Designing an antibody Fv against an Actinoallomurus Lsr2 dimerization domain-containing protein

Target sequence: MATKTIKIDDIDGRDGDDVAKRDFELGGLMYTIDLGDANFAKLQEILDQLAPFMQSAVKAKQAGRARKNTSDTPAGA

Starting heavy and light chains, each numbered sequentially: VH: QVQLVESGGGSVQPGRSLRLSCEASGFDIEYYAMHWVRQPPGKGLEWVSSISALSGRTAYADSVKGRFTISRDNARNSLYLQMNSLRLEDTAFYYCAKFYLGLVADSNNFDYWGQGTLVTVSS VL: QSVLTQPPSASGTPGQRVTISCSGSSSNIGGYYVYWYQQLPGTAPKLLIYRNDERASGVPDRFSGSRSGTSASLAISGLRSEDEADYYCAALDVSGSPTAVFGTGTKVTVL

Computed backbone of the complex, before any changes:
């Protein structure tokens, strides 16, 4: 019995042979998202533009545990 | 299969110009940052210039700023390096490359390098 | 213009472990991934290690990478004659506009 897996871009819903799992790191956390080539290029460019700010920024003192009320928010959307 | 093919190298005198071309096949350069990296014979790799995928933002090594211009033509799937006011120290193999060194990793997204084109600047 | 500093050479006999250091700064290795390239004589560079310690496809497990602070290291265990090559570290540098930076290169010789 044959099966077919169709990968869907998590941003625009397109299916295509260029859609693949992409990993990125931000703030010491790893994220994964399924993106085609166009949305992957957007992600790369956004992260490149962010990098100098992350280098220059001073981490705020952690005043307490962040609340978990964002658990229903989709990652990377 | 993916291929990057550089052309336009040669021997020139100081102060002259050359234009390097890099034709890509097997992938669309439109979606990727593209780079020129040079290597003087017997020496190490030196990043020269990059151009981003979407915004077309360019960056240059200090040693070539104001003299070299990177550009791309997505319709021809080609990358270019205009090299003006060439100096003796610009003598090197020039590689066209696709790579990404930032915060994104893609296990399905390999680096691609051409075989290089030699530029010789000599009196 | 930033540069990543590597020893100019390293050597070992077959079967030994060779380690190559790569020294950078907070604007590159201190905050961003380290990549390692192998360049065999007369060829273009080939990606060995990405994201500090991940092997590229087809790279034997005797190659390993690590990063600590503003420095990185490539280790070659079980050294073989085919490992004789030049090795370069690379990273993003954000001391100005984001750019690529390569290491000074290390020639590995198998004795």
């Amino acid at each position: 019995m044959a099966t077919k897996t169709i990968k869907i871009d998590d941003i625009d819903g397109r299916d295509g042979d260029d859609v693949a799992k992409r990993d990125f790191e931000l703030g010491g956390l790893m994220y994964t998202i399924d993106l085609g080539d166009a949305n992957f290029a957007k992600l790369q460019e956004i992260l490149d533009q962010l990098a100098p700010f992350m280098q220059s920024a001073v981490k705020a003192k952690q005043a307490g545990r962040a609340r978990k009320n964002t658990s229903d928010t989709p990652a990377g959307a | 299969q993916v291929q990057l093919v550089e052309s336009g190298g040669g021997s020139v005198q100081p102060g002259r110009s050359l234009r390097l071309s890099c034709e890509a096949s097997g992938f669309d350069i439109e979606y990727y940052a593209m780079h020129w990296v040079r290597q003087p014979p017997g020496k190490g790799l030196e990043w020269v210039s990059s151009i981003s995928a979407l915004s077309g933002r360019t960056a240059y090594a200090d040693s070539v700023k104001g003299r070299f211009t990177i550009s791309r033509d997505n319709a021809r799937n080609s990358l270019y390096l205009q090299m003006n006011s060439l100096r003796l120290e610009d003598t090197a193999f020039y590689y066209c490359a696709k790579f990404y060194l930032g915060l994104v990793a893609d296990s399905n997204n390999f680096d691609y390098w051409g075989q290089g084109t030699l530029v010789t600047v000599s009196s | 213009q930033s540069v990543l500093t590597q020893p100019p050479s390293a050597s070992g006999t077959p079967g030994q472990r060779v380690t190559i250091s790569c020294s950078g700064s907070s604007s590159n290795i201190g905050g961003y991934y380290v990549y390692w390239y192998q360049q065999l004589p007369g060829t273009a560079p080939k990606l060995l290690i990405y994201r500090n310690d991940e092997r590229a496809s087809g790279v034997p497990d005797r190659f390993s990478g690590s990063r600590s602070g503003t420095s990185a290291s490539l280790a070659i265990s079980g050294l073989r004659s085919e490992d004789e090559a030049d090795y370069y570290c690379a990273a993003l540098d954000v001391s100005g506009s984001p750019t690529a930076v390569f290491g000074t290169g290390t020639k590995v010789t198998v004795l």

All structures and changes in binding reported here are computed predictions, not measurements.

Candidate 1. Problem: Is heavy p.Tyr32Lys with light p.Pro98Gly predicted to enhance, reduce or preserve affinity relative to the parent, the best design so far? Solution: Roughly preserve it, so the parent stays. In CDR-H1, Lys32 replaces a hydrogen bond to target Asp37 with a salt bridge, but lies near the like-charged target Arg22; these effects may cancel. In CDR-L3, glycine gives up proline's marginal contact with target Asp48 and Pro52.

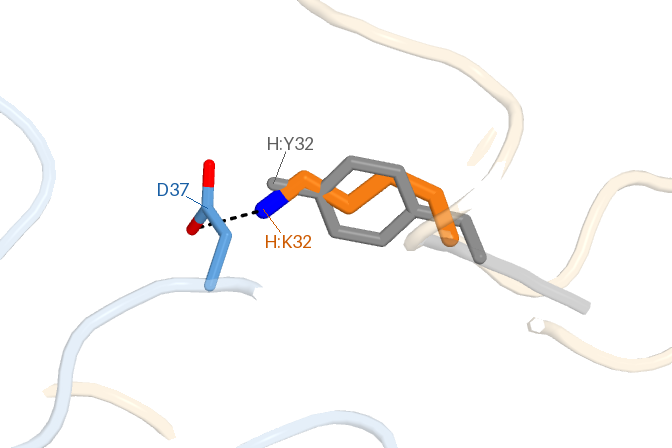
Heavy p.Tyr32Lys beside target Asp37, with the old side chain gray, the new one orange and the target blue. In every panel, a dashed line is a polar contact in that particular model; the discussion ignores those that don't recur across predictions.

Candidate 2. Problem: Would ordering heavy p.Ala105Phe with p.Ser107Leu give a better predicted binder? Solution: Yes, and it becomes the parent. In CDR-H3, Phe105 keeps alanine's backbone hydrogen bond to target Asp23 and adds packing against Asp23, Phe24 and Met30 of the target's strands. Neither side chain at heavy 107 makes steady contact. Burying the ring plausibly helps, although the edits are not tested separately.

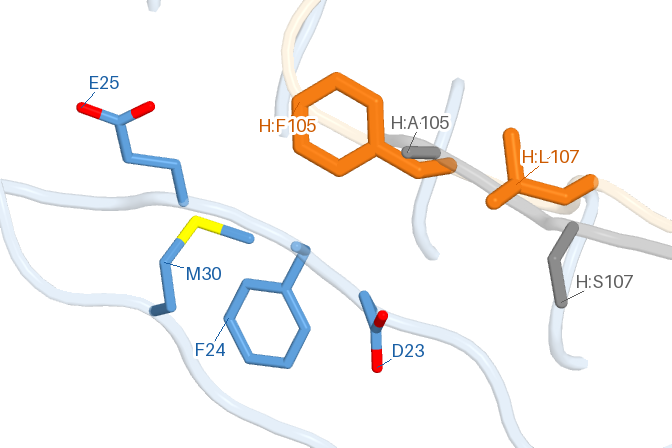
Heavy p.Ala105Phe and p.Ser107Leu with target Asp23, Phe24, Glu25 and Met30.

Candidate 3. Problem: Is it correct that heavy p.Phe105Ala and p.Leu107Thr with light p.Thr99Val outperform the parent in predicted binding? Solution: Incorrect; they underperform and are dropped. Heavy Ala105 keeps the backbone bond but loses the ring's packing. Heavy Thr107 gains hydrogen bonds and packing with target Lys21, apparently too little to compensate. Light position 99 has no steady contact either way.

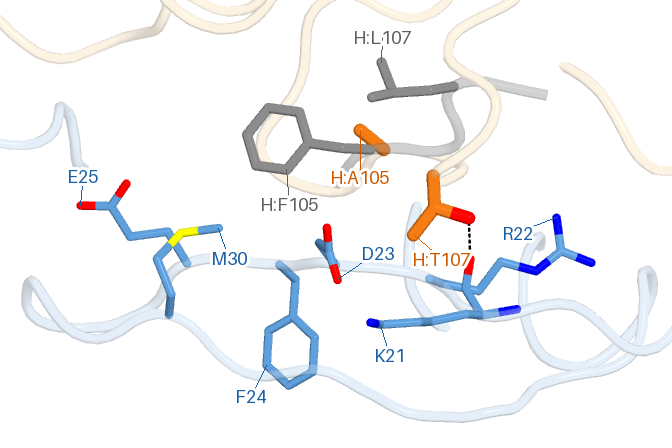
Heavy p.Phe105Ala and p.Leu107Thr along target Lys21 to Glu25, with Met30.

Candidate 4. Problem: Can you tell whether heavy p.Tyr100Phe and p.Phe105Ala with light p.Ser26Lys damage the modelled interface? Solution: Yes, predicted binding suffers, and the parent stays. Heavy Ala105 again loses the strand packing. Heavy Phe100, lacking a hydroxyl, loses its hydrogen bond to target Asp48 and packs against Phe40 and Gln44. Light Lys26 keeps serine's backbone bond to target Gln55. Removal of heavy Phe105 is shared with the previous candidate, making it a suspect.

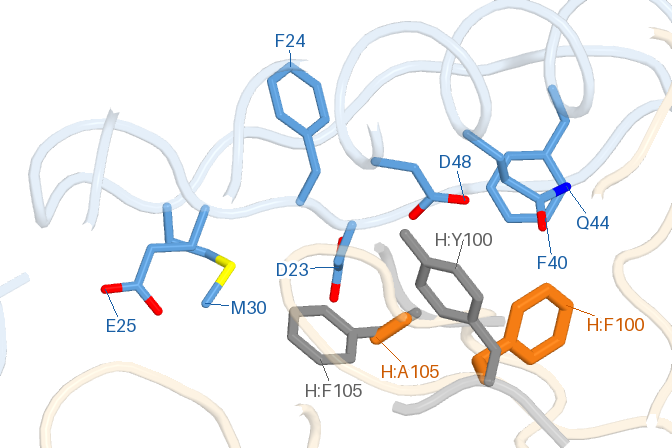
Heavy p.Phe105Ala and p.Tyr100Phe with target Asp23, Phe24, Met30, Phe40, Gln44 and Asp48.

Candidate 5. Problem: Does heavy p.Ser55Tyr retain, exceed or fall short of the parent's predicted binding? Solution: It exceeds it and is carried forward. This CDR-H2 position trades a hydrogen bond to target Glu45 for packing against Lys42 and Glu45 on the target's helix. The ring probably benefits from covering the carbon-rich stems of these charged side chains.

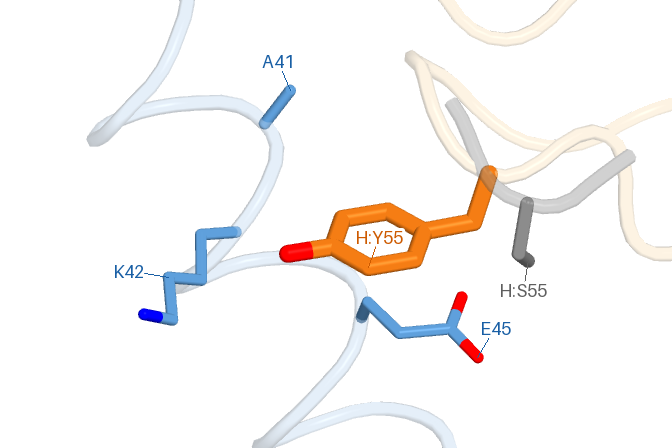
Heavy p.Ser55Tyr with target Ala41, Lys42 and Glu45.

Candidate 6. Problem: Does heavy p.Val104Leu sacrifice predicted binding strength? Solution: Yes, so valine stays. At this CDR-H3 position, valine nestles against target Phe24, Phe40, Leu43, Gln44 and Leu47. Leucine loses the Leu47 contact but keeps the rest. This largely hydrophobic site between strand and helix seems to suit the smaller shape.

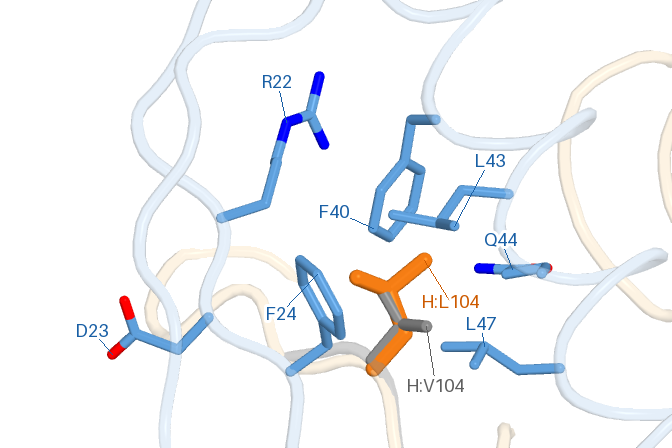
Heavy p.Val104Leu among target Phe24, Phe40, Leu43, Gln44 and Leu47.

Candidate 7. Problem: How would you classify the predicted effect on affinity of heavy p.Tyr55Ser with light p.Tyr33Phe and p.Thr99Val? Solution: Enhancing; all three edits enter the parent. In CDR-L1, Phe33 loses tyrosine's hydrogen bond to target Glu25 but still packs there and adds Met30, a suitable nonpolar partner. Heavy Ser55 trades its packing back for the bond to target Glu45, and light Val99 makes no steady contact. Elsewhere, heavy Tyr31 gains contacts on the target's helix while heavy Tyr100 loses its own. No edit can be credited alone.

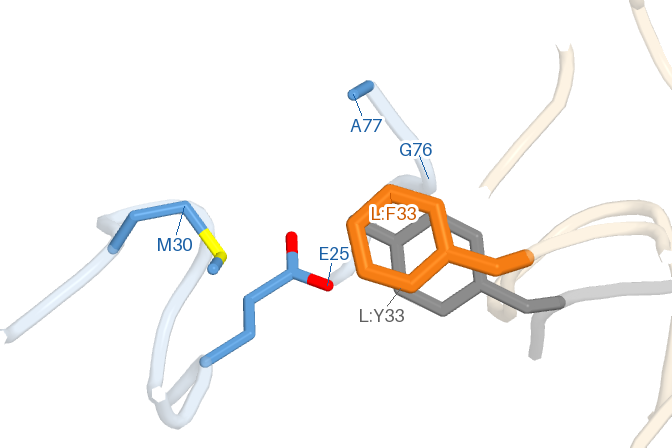
Light p.Tyr33Phe with target Glu25, Met30, Gly76 and Ala77.

Candidate 8. Problem: Would light p.Ala56Pro be expected to give a better binder? Solution: No, a far worse one, and it is dropped. Neither residue at this CDR-L2 position steadily touches the target, so direct contacts do not explain the result. Proline may strain the backbone; elsewhere, bonds from heavy Tyr31 to target Gln44 and light Tyr32 to target Gln55 disappear as others form.

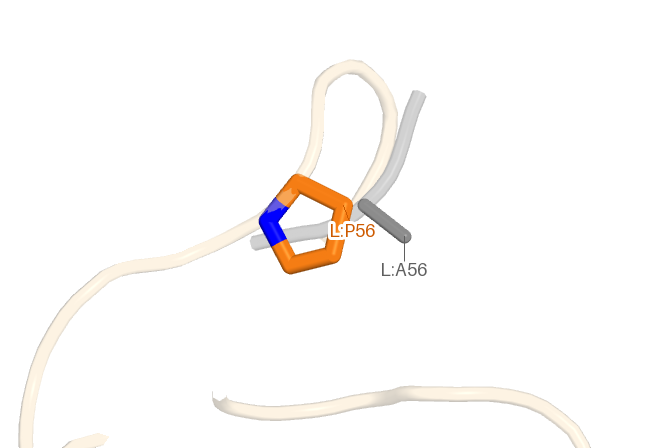
Light p.Ala56Pro, with no target residue close enough to draw.

Candidate 9. Problem: Is it correct that light p.Pro98Thr outperforms the parent in predicted binding? Solution: Incorrect; it does far worse, and proline stays. Light Pro98 now packs against target Asp48 and Pro52, whereas threonine makes no steady contact. The glycine in candidate 1 may have been tolerated because proline then only grazed the target, though another edit accompanied it.

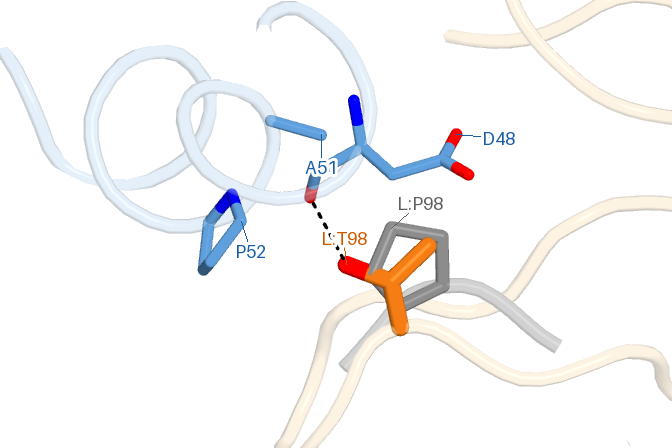
Light p.Pro98Thr with target Asp48, Ala51 and Pro52.

Candidate 10. Problem: Do light p.Ser26His, p.Ser27Gly and p.Arg51Ile damage the modelled interface? Solution: Yes, predicted binding suffers, and the parent stays. In CDR-L1, His26 keeps the backbone bond to target Gln55, which Gly27 only brushes, as serine did. In CDR-L2, uncharged Ile51 loses arginine's salt bridge to target Asp23. That is the likeliest cause, though it is not isolated.

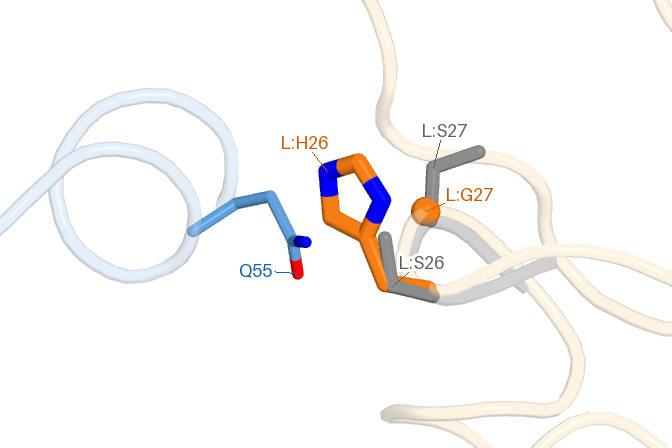
Light p.Ser26His and p.Ser27Gly beside target Gln55.

Candidate 11. Problem: Does heavy p.Phe105Asn with p.Asn108Met retain, exceed or fall short of the parent's predicted binding? Solution: It falls far short and is dropped. In the parent, heavy Phe105 bonds to and packs against target Asp23, while heavy Asn108 just grazes target Ala20. The variant cannot be placed reliably on the target, so its contacts are unknown. Losing the ring would fit the earlier alanine results.

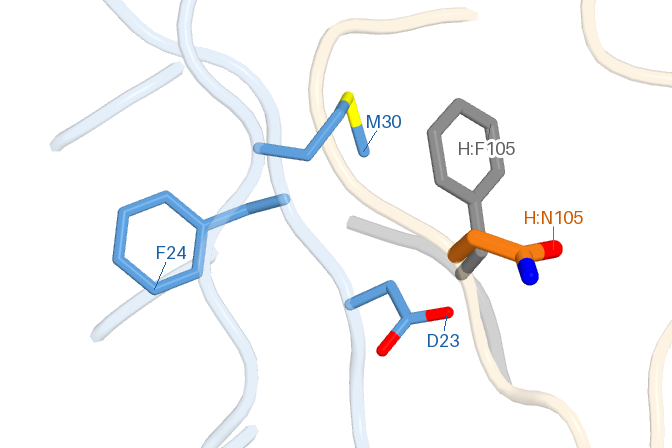
Heavy p.Phe105Asn with target Asp23, Phe24 and Met30.

Candidate 12. Problem: Do heavy p.Leu54Ile and p.Asn108Pro sacrifice predicted binding strength? Solution: Yes, greatly; neither is kept. In CDR-H2, Leu54 packs against target Ala41, Lys42 and Glu45, with a backbone bond to Glu45. Isoleucine, branching nearer the backbone, packs only against target Ala38 and Ala41. Heavy Pro108 loses a faint contact with target Ala20 and might distort CDR-H3. Either edit could be responsible.

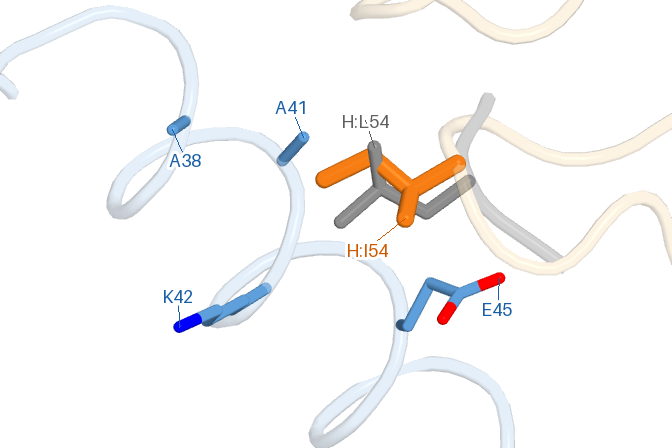
Heavy p.Leu54Ile with target Ala38, Ala41, Lys42 and Glu45.

Candidate 13. Problem: Is heavy p.Ser55Arg with light p.Gly96Ala predicted to be affinity-enhancing, affinity-reducing or neutral? Solution: Strongly affinity-reducing, so the parent stays. Despite its complementary charge, heavy Arg55 loses serine's bond to target Glu45 and finds no steady partner. Light Ala96 loses glycine's slight contact with target Pro52. Tyrosine fitted at heavy 55, so bulk alone is an unlikely explanation, and the light edit may contribute.

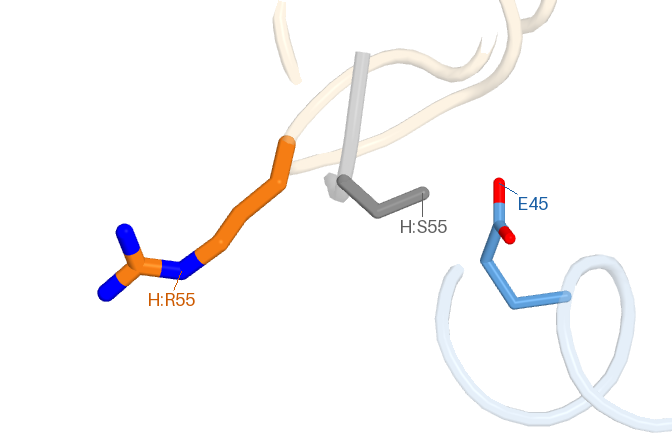
Heavy p.Ser55Arg beside target Glu45.

Candidate 14. Problem: Would ordering heavy p.Tyr31Asp and p.Phe105Tyr with light p.Ser97Ala give a better predicted binder? Solution: No, a far worse one, which is discarded. In the parent, heavy Tyr31 covers target Asp37, Ala38 and Ala41, heavy Phe105 lies against target Asp23, and light Ser97 skims target Pro52. The variant's binding arrangement is too uncertain to read. An aspartate near target Asp37 could be repelled, but the edits cannot be separated.

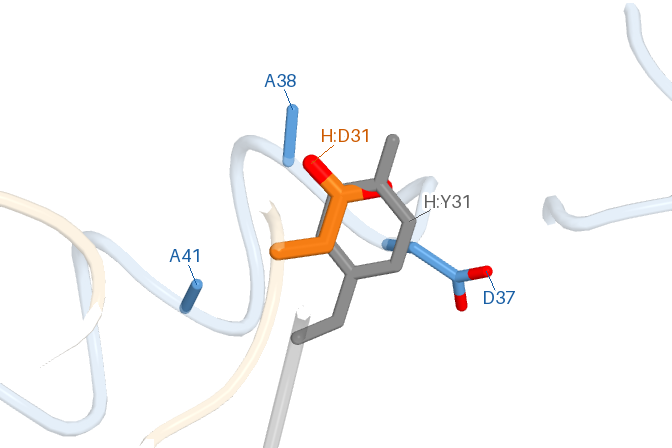
Heavy p.Tyr31Asp with target Asp37, Ala38 and Ala41.

Candidate 15. Problem: Is it correct that heavy p.Tyr31Arg outperforms the parent in predicted binding? Solution: Incorrect; it underperforms by a wide margin, and tyrosine stays. Arginine still packs against target Asp37 but loses Ala38, Ala41 and the backbone bond to Gln44. The small alanines probably offer a flat surface better suited to a ring than to a flexible, charged chain.

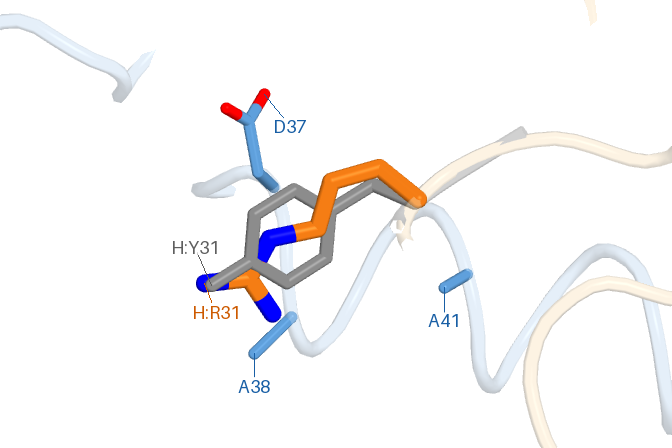
Heavy p.Tyr31Arg with target Asp37, Ala38 and Ala41.

Candidate 16. Problem: Can you tell whether heavy p.Leu103Ser damages the modelled interface? Solution: Yes, predicted binding suffers badly, so leucine stays. In CDR-H3, Leu103 packs against target Leu47. Serine instead contacts target Glu25, including a backbone hydrogen bond, and the binder shifts on the target. The hydrophobic contact seems to help hold it in place.

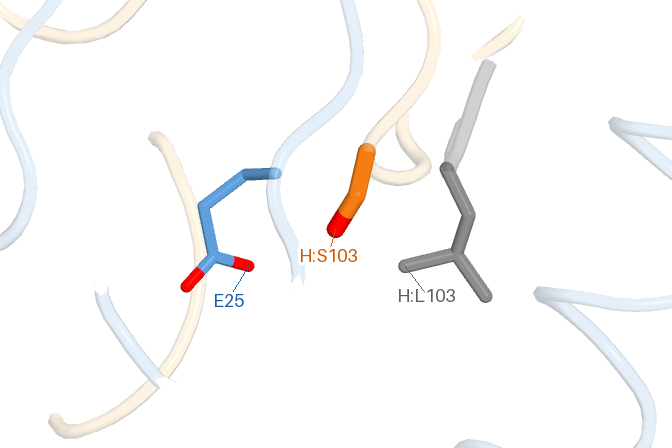
Heavy p.Leu103Ser beside target Glu25, with the old binder laid onto the new pose.

Candidate 17. Problem: Do heavy p.Tyr31Gly, p.Ser55Arg and p.Val104Ile together retain, exceed or fall short of the parent's predicted binding? Solution: They fall far short and are dropped. They replace the ring over target Ala38 and Ala41, the serine bonded to target Glu45, and the valine in the hydrophobic site. No dependable model of the complex emerges, so the loss cannot be assigned to any one edit.

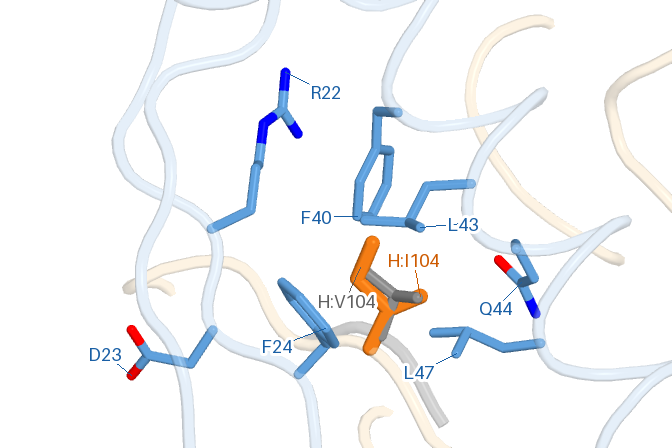
Heavy p.Val104Ile among target Phe24, Phe40, Leu43, Gln44 and Leu47.

The best design is candidate 7, which differs from the start by heavy p.Ala105Phe and p.Ser107Leu and light p.Tyr33Phe and p.Thr99Val. It is predicted to bind far better than the start, with moderate confidence in its modelled interface.

Final sequences: VH: QVQLVESGGGSVQPGRSLRLSCEASGFDIEYYAMHWVRQPPGKGLEWVSSISALSGRTAYADSVKGRFTISRDNARNSLYLQMNSLRLEDTAFYYCAKFYLGLVFDLNNFDYWGQGTLVTVSS VL: QSVLTQPPSASGTPGQRVTISCSGSSSNIGGYFVYWYQQLPGTAPKLLIYRNDERASGVPDRFSGSRSGTSASLAISGLRSEDEADYYCAALDVSGSPVAVFGTGTKVTVL

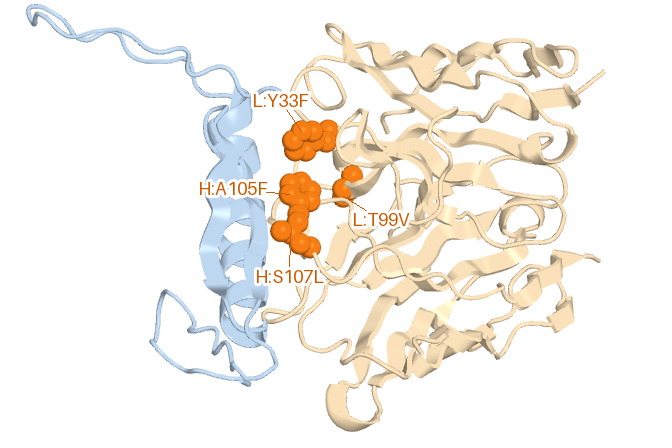
The whole final complex, with the target pale blue, the binder pale orange and side chains that differ from the start as orange spheres.

The predictions favor a hydrophobic CDR-H3 spanning the target's strand and helix: compact heavy Val104 among target Phe24, Phe40, Leu43 and Leu47, heavy Leu103 against target Leu47, and heavy Phe105 along target Asp23. On the helix, they favor a ring at heavy 31 over target Ala38 and Ala41, proline at light 98 against target Asp48 and Pro52, and probably leucine at heavy 54. Heavy 55 can meet target Glu45 with serine or tyrosine, and light Phe33 suits target Met30, though its benefit is not isolated.

Around this core, the favored design pairs heavy Asp106 with target Arg22, heavy Arg57 with target Glu45 and Asp48, and light Arg51 with target Asp23. The predictions argue against enlarging heavy Val104, replacing packed side chains with small or polar ones, adding arginine merely because an acid is nearby, and placing proline at light 56, even though it makes no steady target contact.